# Designing a minibinder against Stage V sporulation protein G

This site on bacterial Stage V sporulation protein G mixes oily side chains with charged groups and exposed backbone. A binder has to cover the oily parts while finding partners for any polar groups it cuts off from water.

Target sequence: MQVTSVKVTKISGKGSFKGYAEVVLDNCFVVENIRIFERDGRFMLAFPSRKTKGGKFINVAHPINNETREMITEAVKKCC

Starting design, a helical minibinder of 66 residues: GPEEREIARLLEEAKKVLGAERAESYLRLLRERGVSASMIIFFFEIAIHNPAQAKEPFRYVVKAAQ

Predicted structure:
């Protein structure tokens, strides 16, 4: 599985939250509303989540292993 | 210092999103693990913007400390 397209929407500000990403996997599946965080050379993504009626947050779409998480993270980082 | 003031500010924001008990426990645990002030700021900003994944940075830090 490969990231075949990345779209980054940067926001301005001084905090660690830098903006949003959309990634296309294998030219056929998009994951939107990925949040980008960077601070002191560390780069991390937060994948889309939603709040339940009980007030808890659950993931909507996210990597389930480190290899996939790192592959997506590196692809987005290159476009920043 | 400026980092400690930022942590205090972020703790108050995290209390609104995560609840006071969870936010305070998260800070306490990061401090006990020796996480730097800069990394505490980073992890809190992630947790505030994505509470569903708040434990991901914490689990990484715990594994790295062992």
């Amino acid at each position: 599985m490969q990231v075949t397209s990345v779209k980054v929407t940067k926001i301005s500000g001084k905090g660690s939250f830098k903006g949003y990403a959309e990634v296309v996997l294998d030219n056929c599946f998009v994951v939107e509303n990925i949040r980008i965080f960077e601070r002191d050379g560390r780069f991390m993504l937060a994948f889309p989540s939603r709040k339940t009626k009980g007030g808890k947050f659950i993931n909507v779409a996210h990597p389930i292993n480190n290899e996939t998480r790192e592959m997506i993270t590196e692809a987005v980082k290159k476009c920043c | 210092g400026p980092e400690e003031r930022e942590i205090a500010r972020l703790l108050e924001e995290a209390k609104k999103v995560l609840g006071a008990e969870r936010a305070e426990s998260y800070l306490r645990l990061l401090r006990e693990r020796g996480v730097s002030a800069s990394m505490i700021i980073f992890f809190f900003e992630i947790a505030i913007h994505n509470p569903a994944q708040a434990k991901e940075p914490f689990r990484y830090v715990v594994k790295a400390a062992q």

All structures, and all gains and losses in binding, come from computation rather than measurement. Each candidate is made from the running best and compared with it. At first that is the starting design, which has no reliably modelled position on the target.

## 1. Positions 38, 45, 53 and 56

What follows from changing the binder's S to D at position 38, E to R at position 45, Q to F at position 53 and E to K at position 56?

Prediction: The candidate scores below the running best. Two substitutions reverse charges on helices 3 and 4, but neither design docks reliably, and no single change can be blamed.

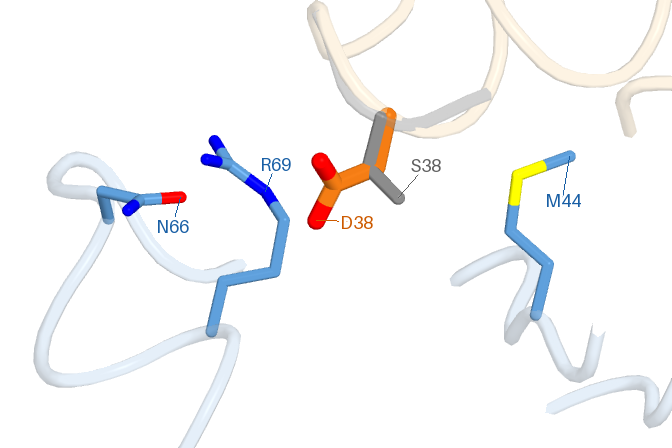
S to D at position 38 near target M44, N66 and R69, with the old binder overlaid on the new pose (old side chain gray, new orange, target blue). Throughout, dashed lines are the polar contacts of just the one model drawn; a bond that most other predictions lack is treated as absent in the text.

## 2. Position 52

Does A to P at position 52 matter?

Prediction: Modelled binding is about the same. Proline restricts the backbone of this loop, with no evident benefit, so alanine stays.

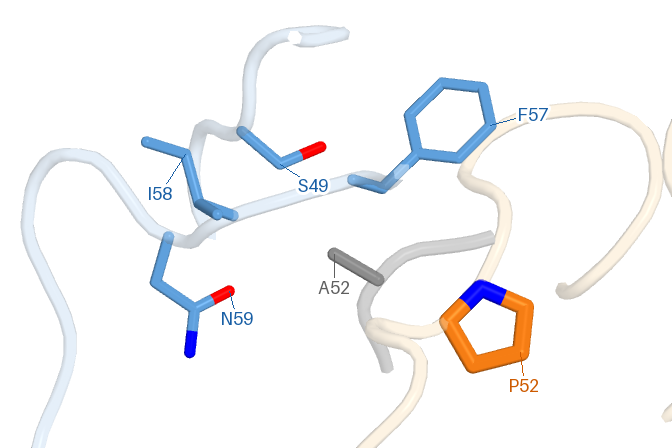
A to P at position 52, with target S49, F57, I58 and N59.

## 3. Position 45

How does E to R at position 45 fare alone?

Prediction: Predicted binding is weaker. The target may disfavor a positive charge on this part of helix 3, though there are no dependable contacts to confirm it.

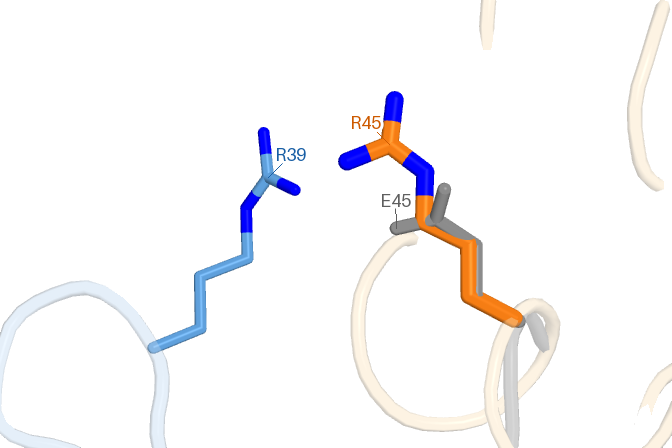
E to R at position 45 near target R39, with the old binder overlaid on the new pose.

## 4. Position 20

What does A to P at position 20 do?

Prediction: It scores level with the running best and is not kept. The proline, in helix 2, makes no lasting contact with the target.

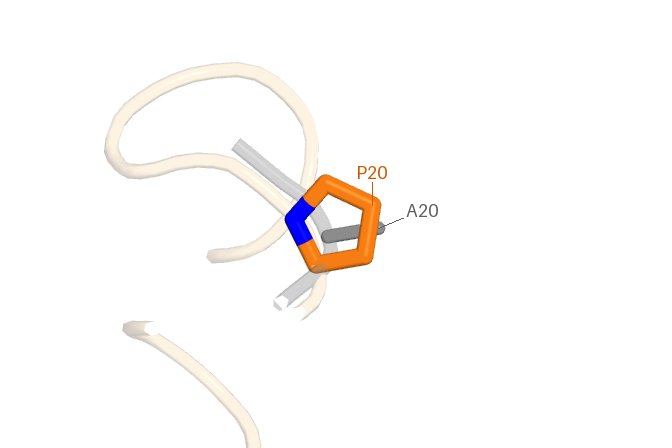
A to P at position 20, with no target residue close enough to draw.

## 5. Position 53

What comes of Q to L at position 53?

Prediction: The modelled interaction hardly changes. This loop leucine rests against target M44 and A46, a reasonable hydrophobic match, yet a plausible contact need not bring a gain. Glutamine stays.

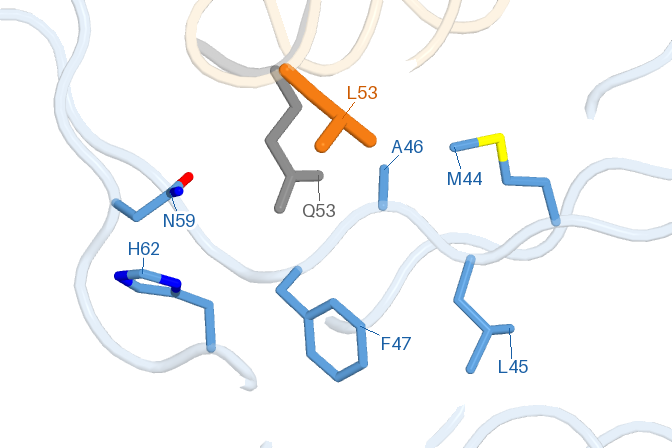
Q to L at position 53, with target M44, A46 and F47.

## 6. Position 56

Does E to Q at position 56 shift the result?

Prediction: No gain or loss is predicted. Removing this charge from helix 4 leaves the binder's placement uncertain, and the substitution is dropped.

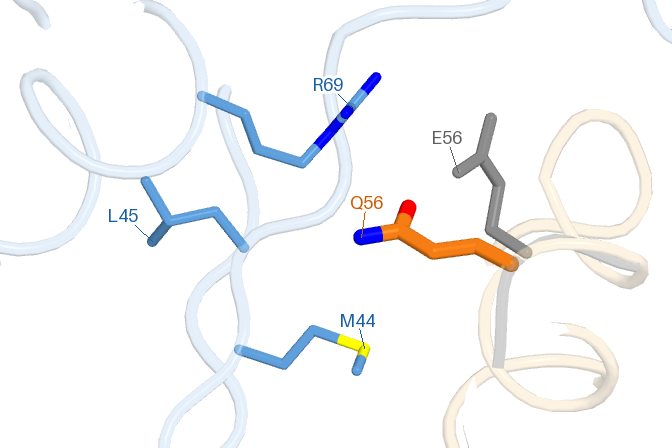
E to Q at position 56, with target M44, L45 and R69.

## 7. Position 46

How does I to S at position 46 compare?

Prediction: The candidate roughly ties with the running best, which stands. Helix 3 trades a hydrophobic side chain for a small polar one, but neither model is firm enough to explain the indifference.

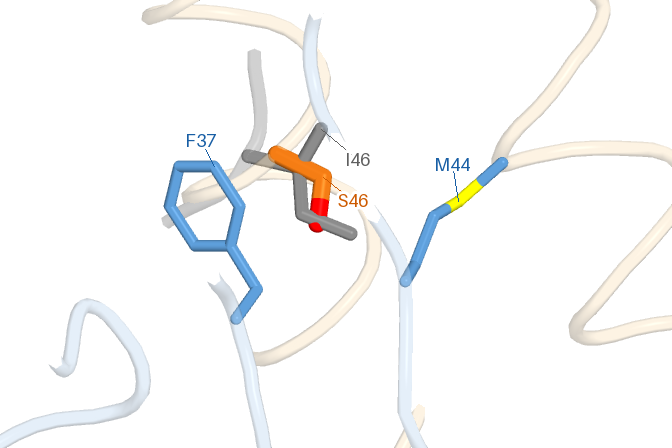
I to S at position 46, with target F37 and M44.

## 8. Position 51

What is the effect of P to F at position 51?

Prediction: It brings a predicted loss. Proline may help shape the loop after helix 3, an inference from chemistry alone, since the contacts are uncertain.

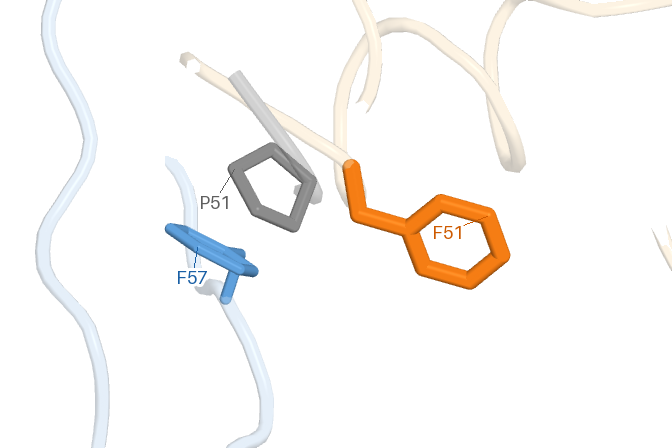
P to F at position 51, with target F57.

## 9. Position 39

Does M to L at position 39 make a difference?

Prediction: Computed binding holds about steady. Both side chains are hydrophobic and similar in size, which may make them interchangeable on helix 3. Methionine remains.

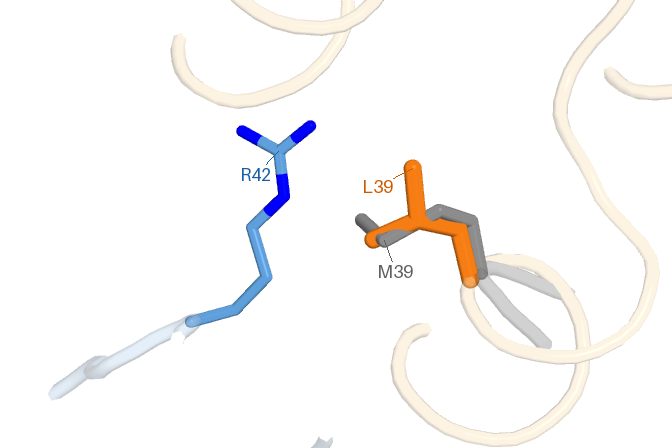
M to L at position 39, with target R42.

## 10. Positions 42, 46, 49 and 60

What happens with F to P at position 42, I to V at position 46, H to N at position 49 and Y to L at position 60?

Prediction: The modelled interaction gets weaker. Proline could distort helix 3, and the smaller side chains offer less surface to bury, but these effects cannot be separated and no trustworthy pose emerges.

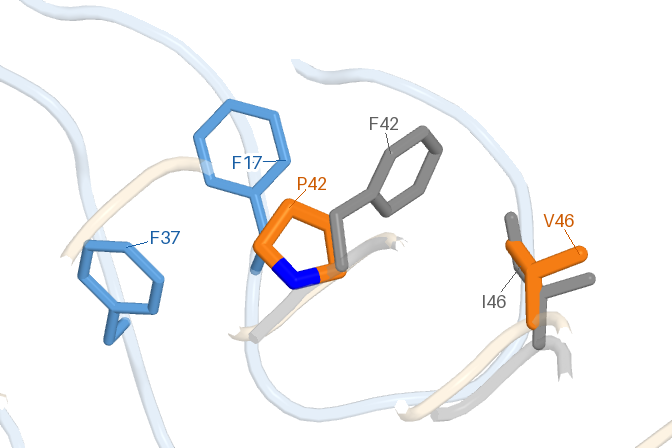
F to P at position 42 and I to V at position 46 near target F17 and F37, with the old binder overlaid on the new pose.

## 11. Positions 42, 45, 49 and 53

What about F to V at position 42, E to V at position 45, H to F at position 49 and Q to A at position 53?

Prediction: Together they score below the running best. Helix 3 and the following loop lose polar groups, but without a settled pose the cause remains open.

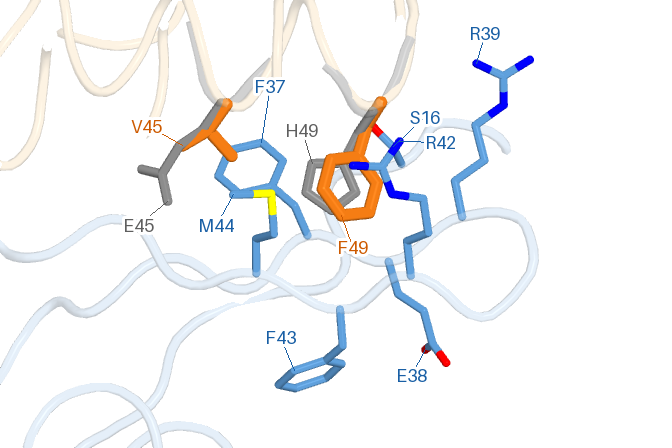
H to F at position 49 and E to V at position 45 near target S16, F37, R39 and M44, with the old binder overlaid on the new pose.

## 12. Position 45

What results from E to D at position 45?

Prediction: A loss is predicted. Aspartate keeps the charge but is one carbon shorter, so reach may matter here, although neither model supplies reliable contacts.

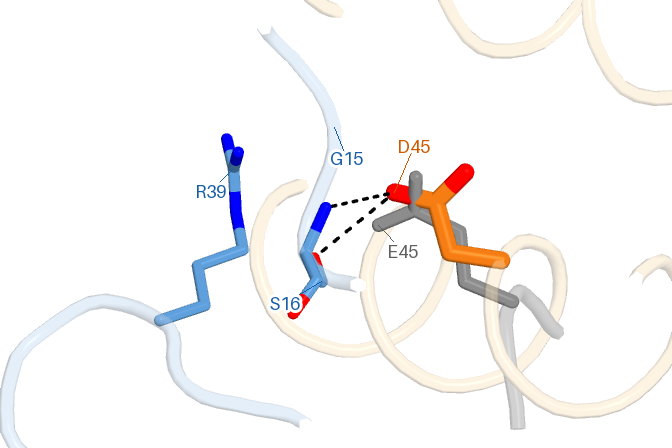
E to D at position 45, with target G15, S16 and R39.

## 13. Position 49

How does H to F at position 49 fare by itself?

Prediction: The predicted gain is large, and this candidate becomes the running best. The binder now has a well-defined pose, with its F49, on helix 3, lying against target F17, R35 and F37. In this background, a nonpolar ring beside two aromatic residues plausibly helps seat the helix. Candidate 11 contains the same substitution, so accompanying changes can mask a benefit.

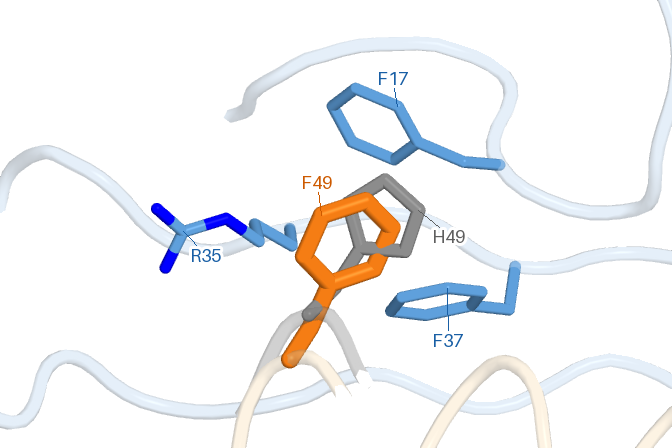
H to F at position 49, with target F17, R35 and F37.

## 14. Position 41

What does I to L at position 41 change?

Prediction: Predicted binding is far weaker. Binder I41, on helix 3, leans on target R39, whereas the leucine version no longer docks convincingly. The two residues are isomers, which suggests that side-chain shape matters here beyond hydrophobicity.

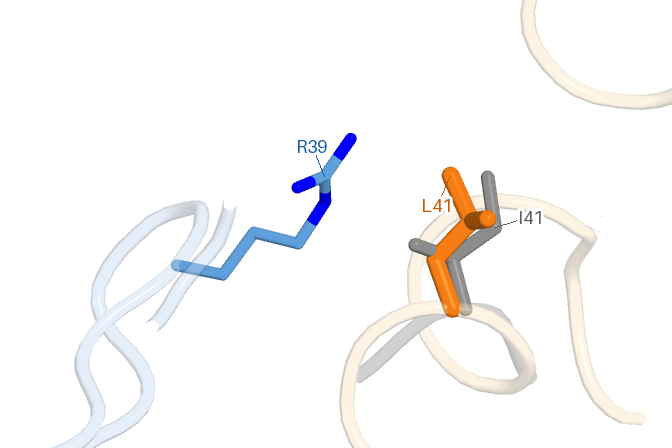
I to L at position 41, with target R39.

## 15. Position 50

Where does N to Y at position 50 leave the design?

Prediction: It scores below the running best. Binder N50 hydrogen-bonds from its loop to the backbone of target F47, while tyrosine instead presses against target A46, F47 and S49. The added packing apparently fails to repay the lost bond.

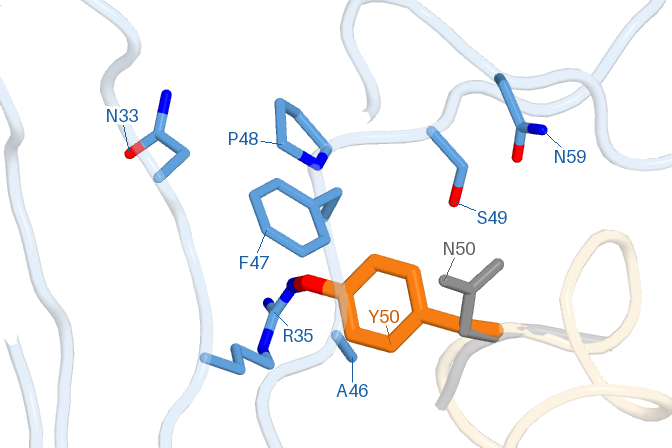
N to Y at position 50, with target A46, F47 and S49.

## 16. Position 57

What follows from P to A at position 57?

Prediction: The modelled interaction gets stronger, giving a new running best. Both residues touch target M44 from helix 4, and the differences lie elsewhere. Binder N50 and Q53 gain contact with target A46, and Q53 takes over from N50 in hydrogen-bonding to the backbone of target F47. Binder F49 stops packing against target R35. Removing proline may let the helix and adjoining loop settle more favorably.

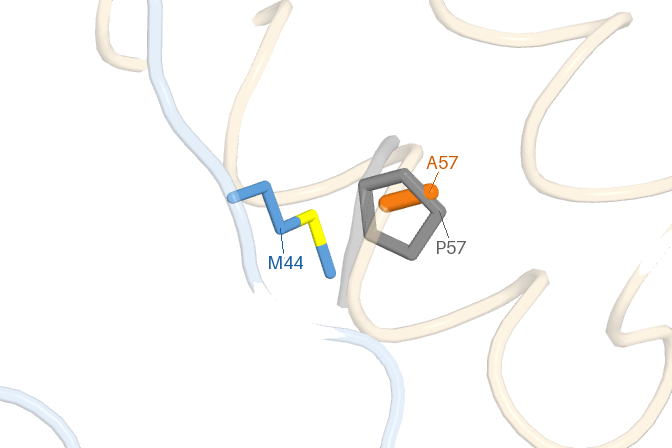
P to A at position 57, with target M44.

## 17. Position 45

How does E to Q at position 45 compare?

Prediction: The predicted loss is large. Glutamine keeps the hydrogen bonds to the side chain and backbone of target S16 but loses glutamate's packing against target G15 and S16. Binder N50 also shifts, leaving target A46 and bonding to target S49 and the F47 backbone.

With target R39 nearby, the missing negative charge is a likely cause. A need for both charge and reach would also fit the losses with arginine and aspartate.

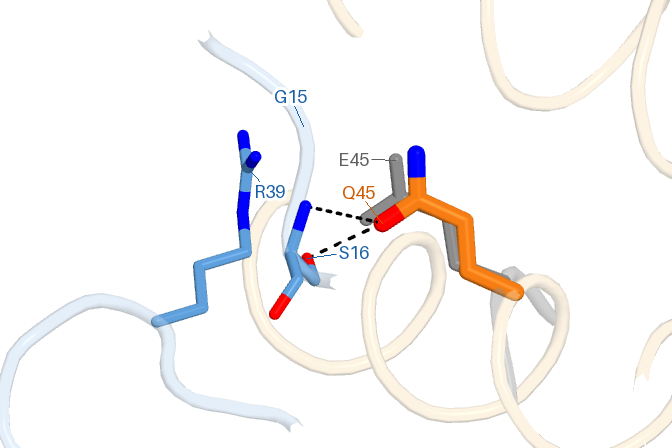
E to Q at position 45, with target G15, S16 and R39.

## 18. Positions 1, 8, 20 and 49

What comes of G to S at position 1, A to R at position 8, A to P at position 20 and F to H at position 49?

Prediction: The candidate scores above the running best and replaces it. Positions 1, 8 and 20, at the chain's start and in helices 1 and 2, have no persistent target contact before or after. The restored H49 keeps a hydrogen bond from its backbone to target R35 but gives up phenylalanine's packing against target F17 and F37.

These contacts do not explain the gain, and no one substitution earns the credit. Phenylalanine evidently is not essential in this background, perhaps because A57 now supports the pose.

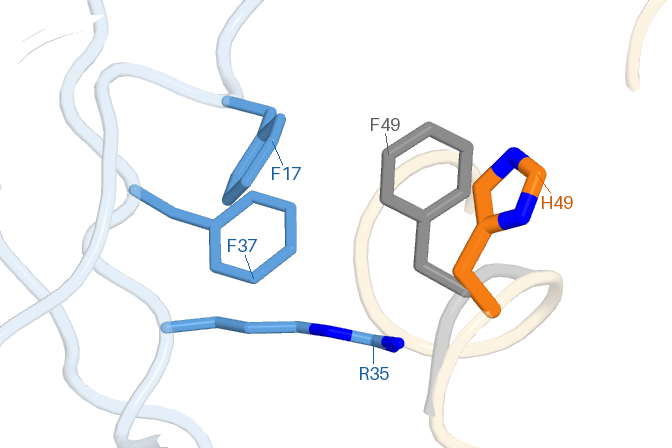
F to H at position 49, with target F17, R35 and F37.

## 19. Positions 20, 38, 53 and 64

What happens with P to E at position 20, S to E at position 38, Q to R at position 53 and A to E at position 64?

Prediction: Modelled binding is much weaker, and the pose becomes uncertain. Beforehand, binder S38 hydrogen-bonds to target R39 and D40, binder Q53 engages target A46 and F47, and binder A64 sits against target R42, while P20 has no steady partner. Larger, charged side chains may disrupt those close fits, but their separate effects are unknown.

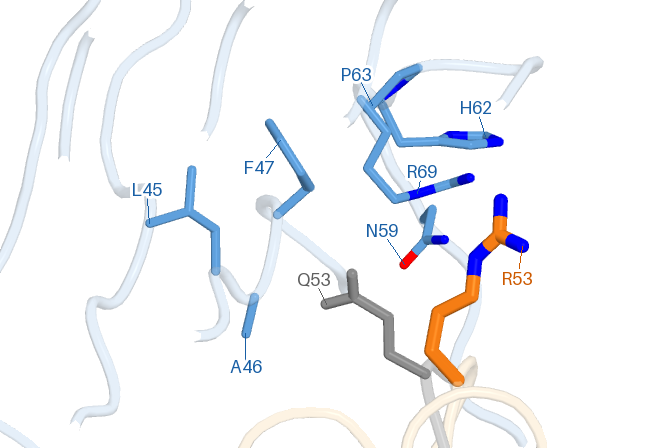
Q to R at position 53, with target A46, F47 and R69.

## What this target wants from a binder

The overall best is candidate 18, with far stronger predicted binding than the start and a confidently modelled interface. It carries S1, R8, P20 and A57, with position 49 back at histidine.

Final sequence: SPEEREIRRLLEEAKKVLGPERAESYLRLLRERGVSASMIIFFFEIAIHNPAQAKEAFRYVVKAAQ

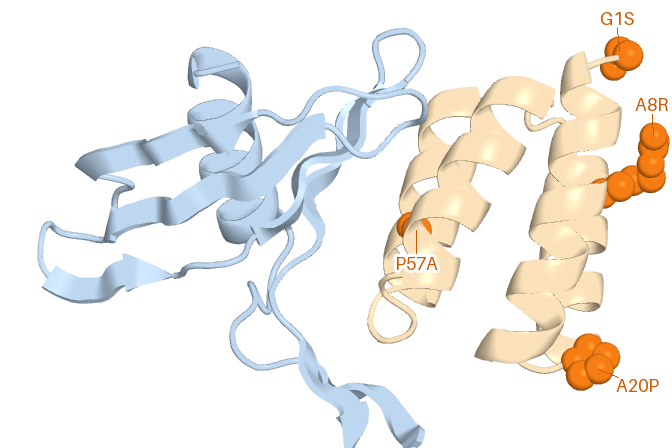
The final complex, with the target pale blue, the binder pale orange and side chains that differ from the start as orange spheres.

The predictions favor a hydrophobic center, with binder F42 and I46 covering target F37 and M44. Binder A57 and Y60 also meet target M44, and alanine is preferred to proline at position 57. Beside this center, they favor isoleucine at position 41 against target R39 and glutamate at position 45 bonding to target S16. Position 49 can hold phenylalanine or histidine, depending on the surrounding sequence.

In the binder's loop, P51 and A52 meet target F57, N50 bonds to target R35, and Q53 bonds to the backbone of target F47. Binder S38 bonds to target R39 and D40, binder M39 and A64 touch target R42, and binder E56 forms a salt bridge with target R69. Many of these roles rest on the final model alone, since single substitutions at positions 39, 46, 52, 53 and 56 make little difference in the poorly placed starting design.

The predictions argue against shortening E45, neutralizing it or reversing its charge, and against leucine at position 41, tyrosine at position 50 and phenylalanine at position 51. They also disfavor adding several large charged residues to the interface at once.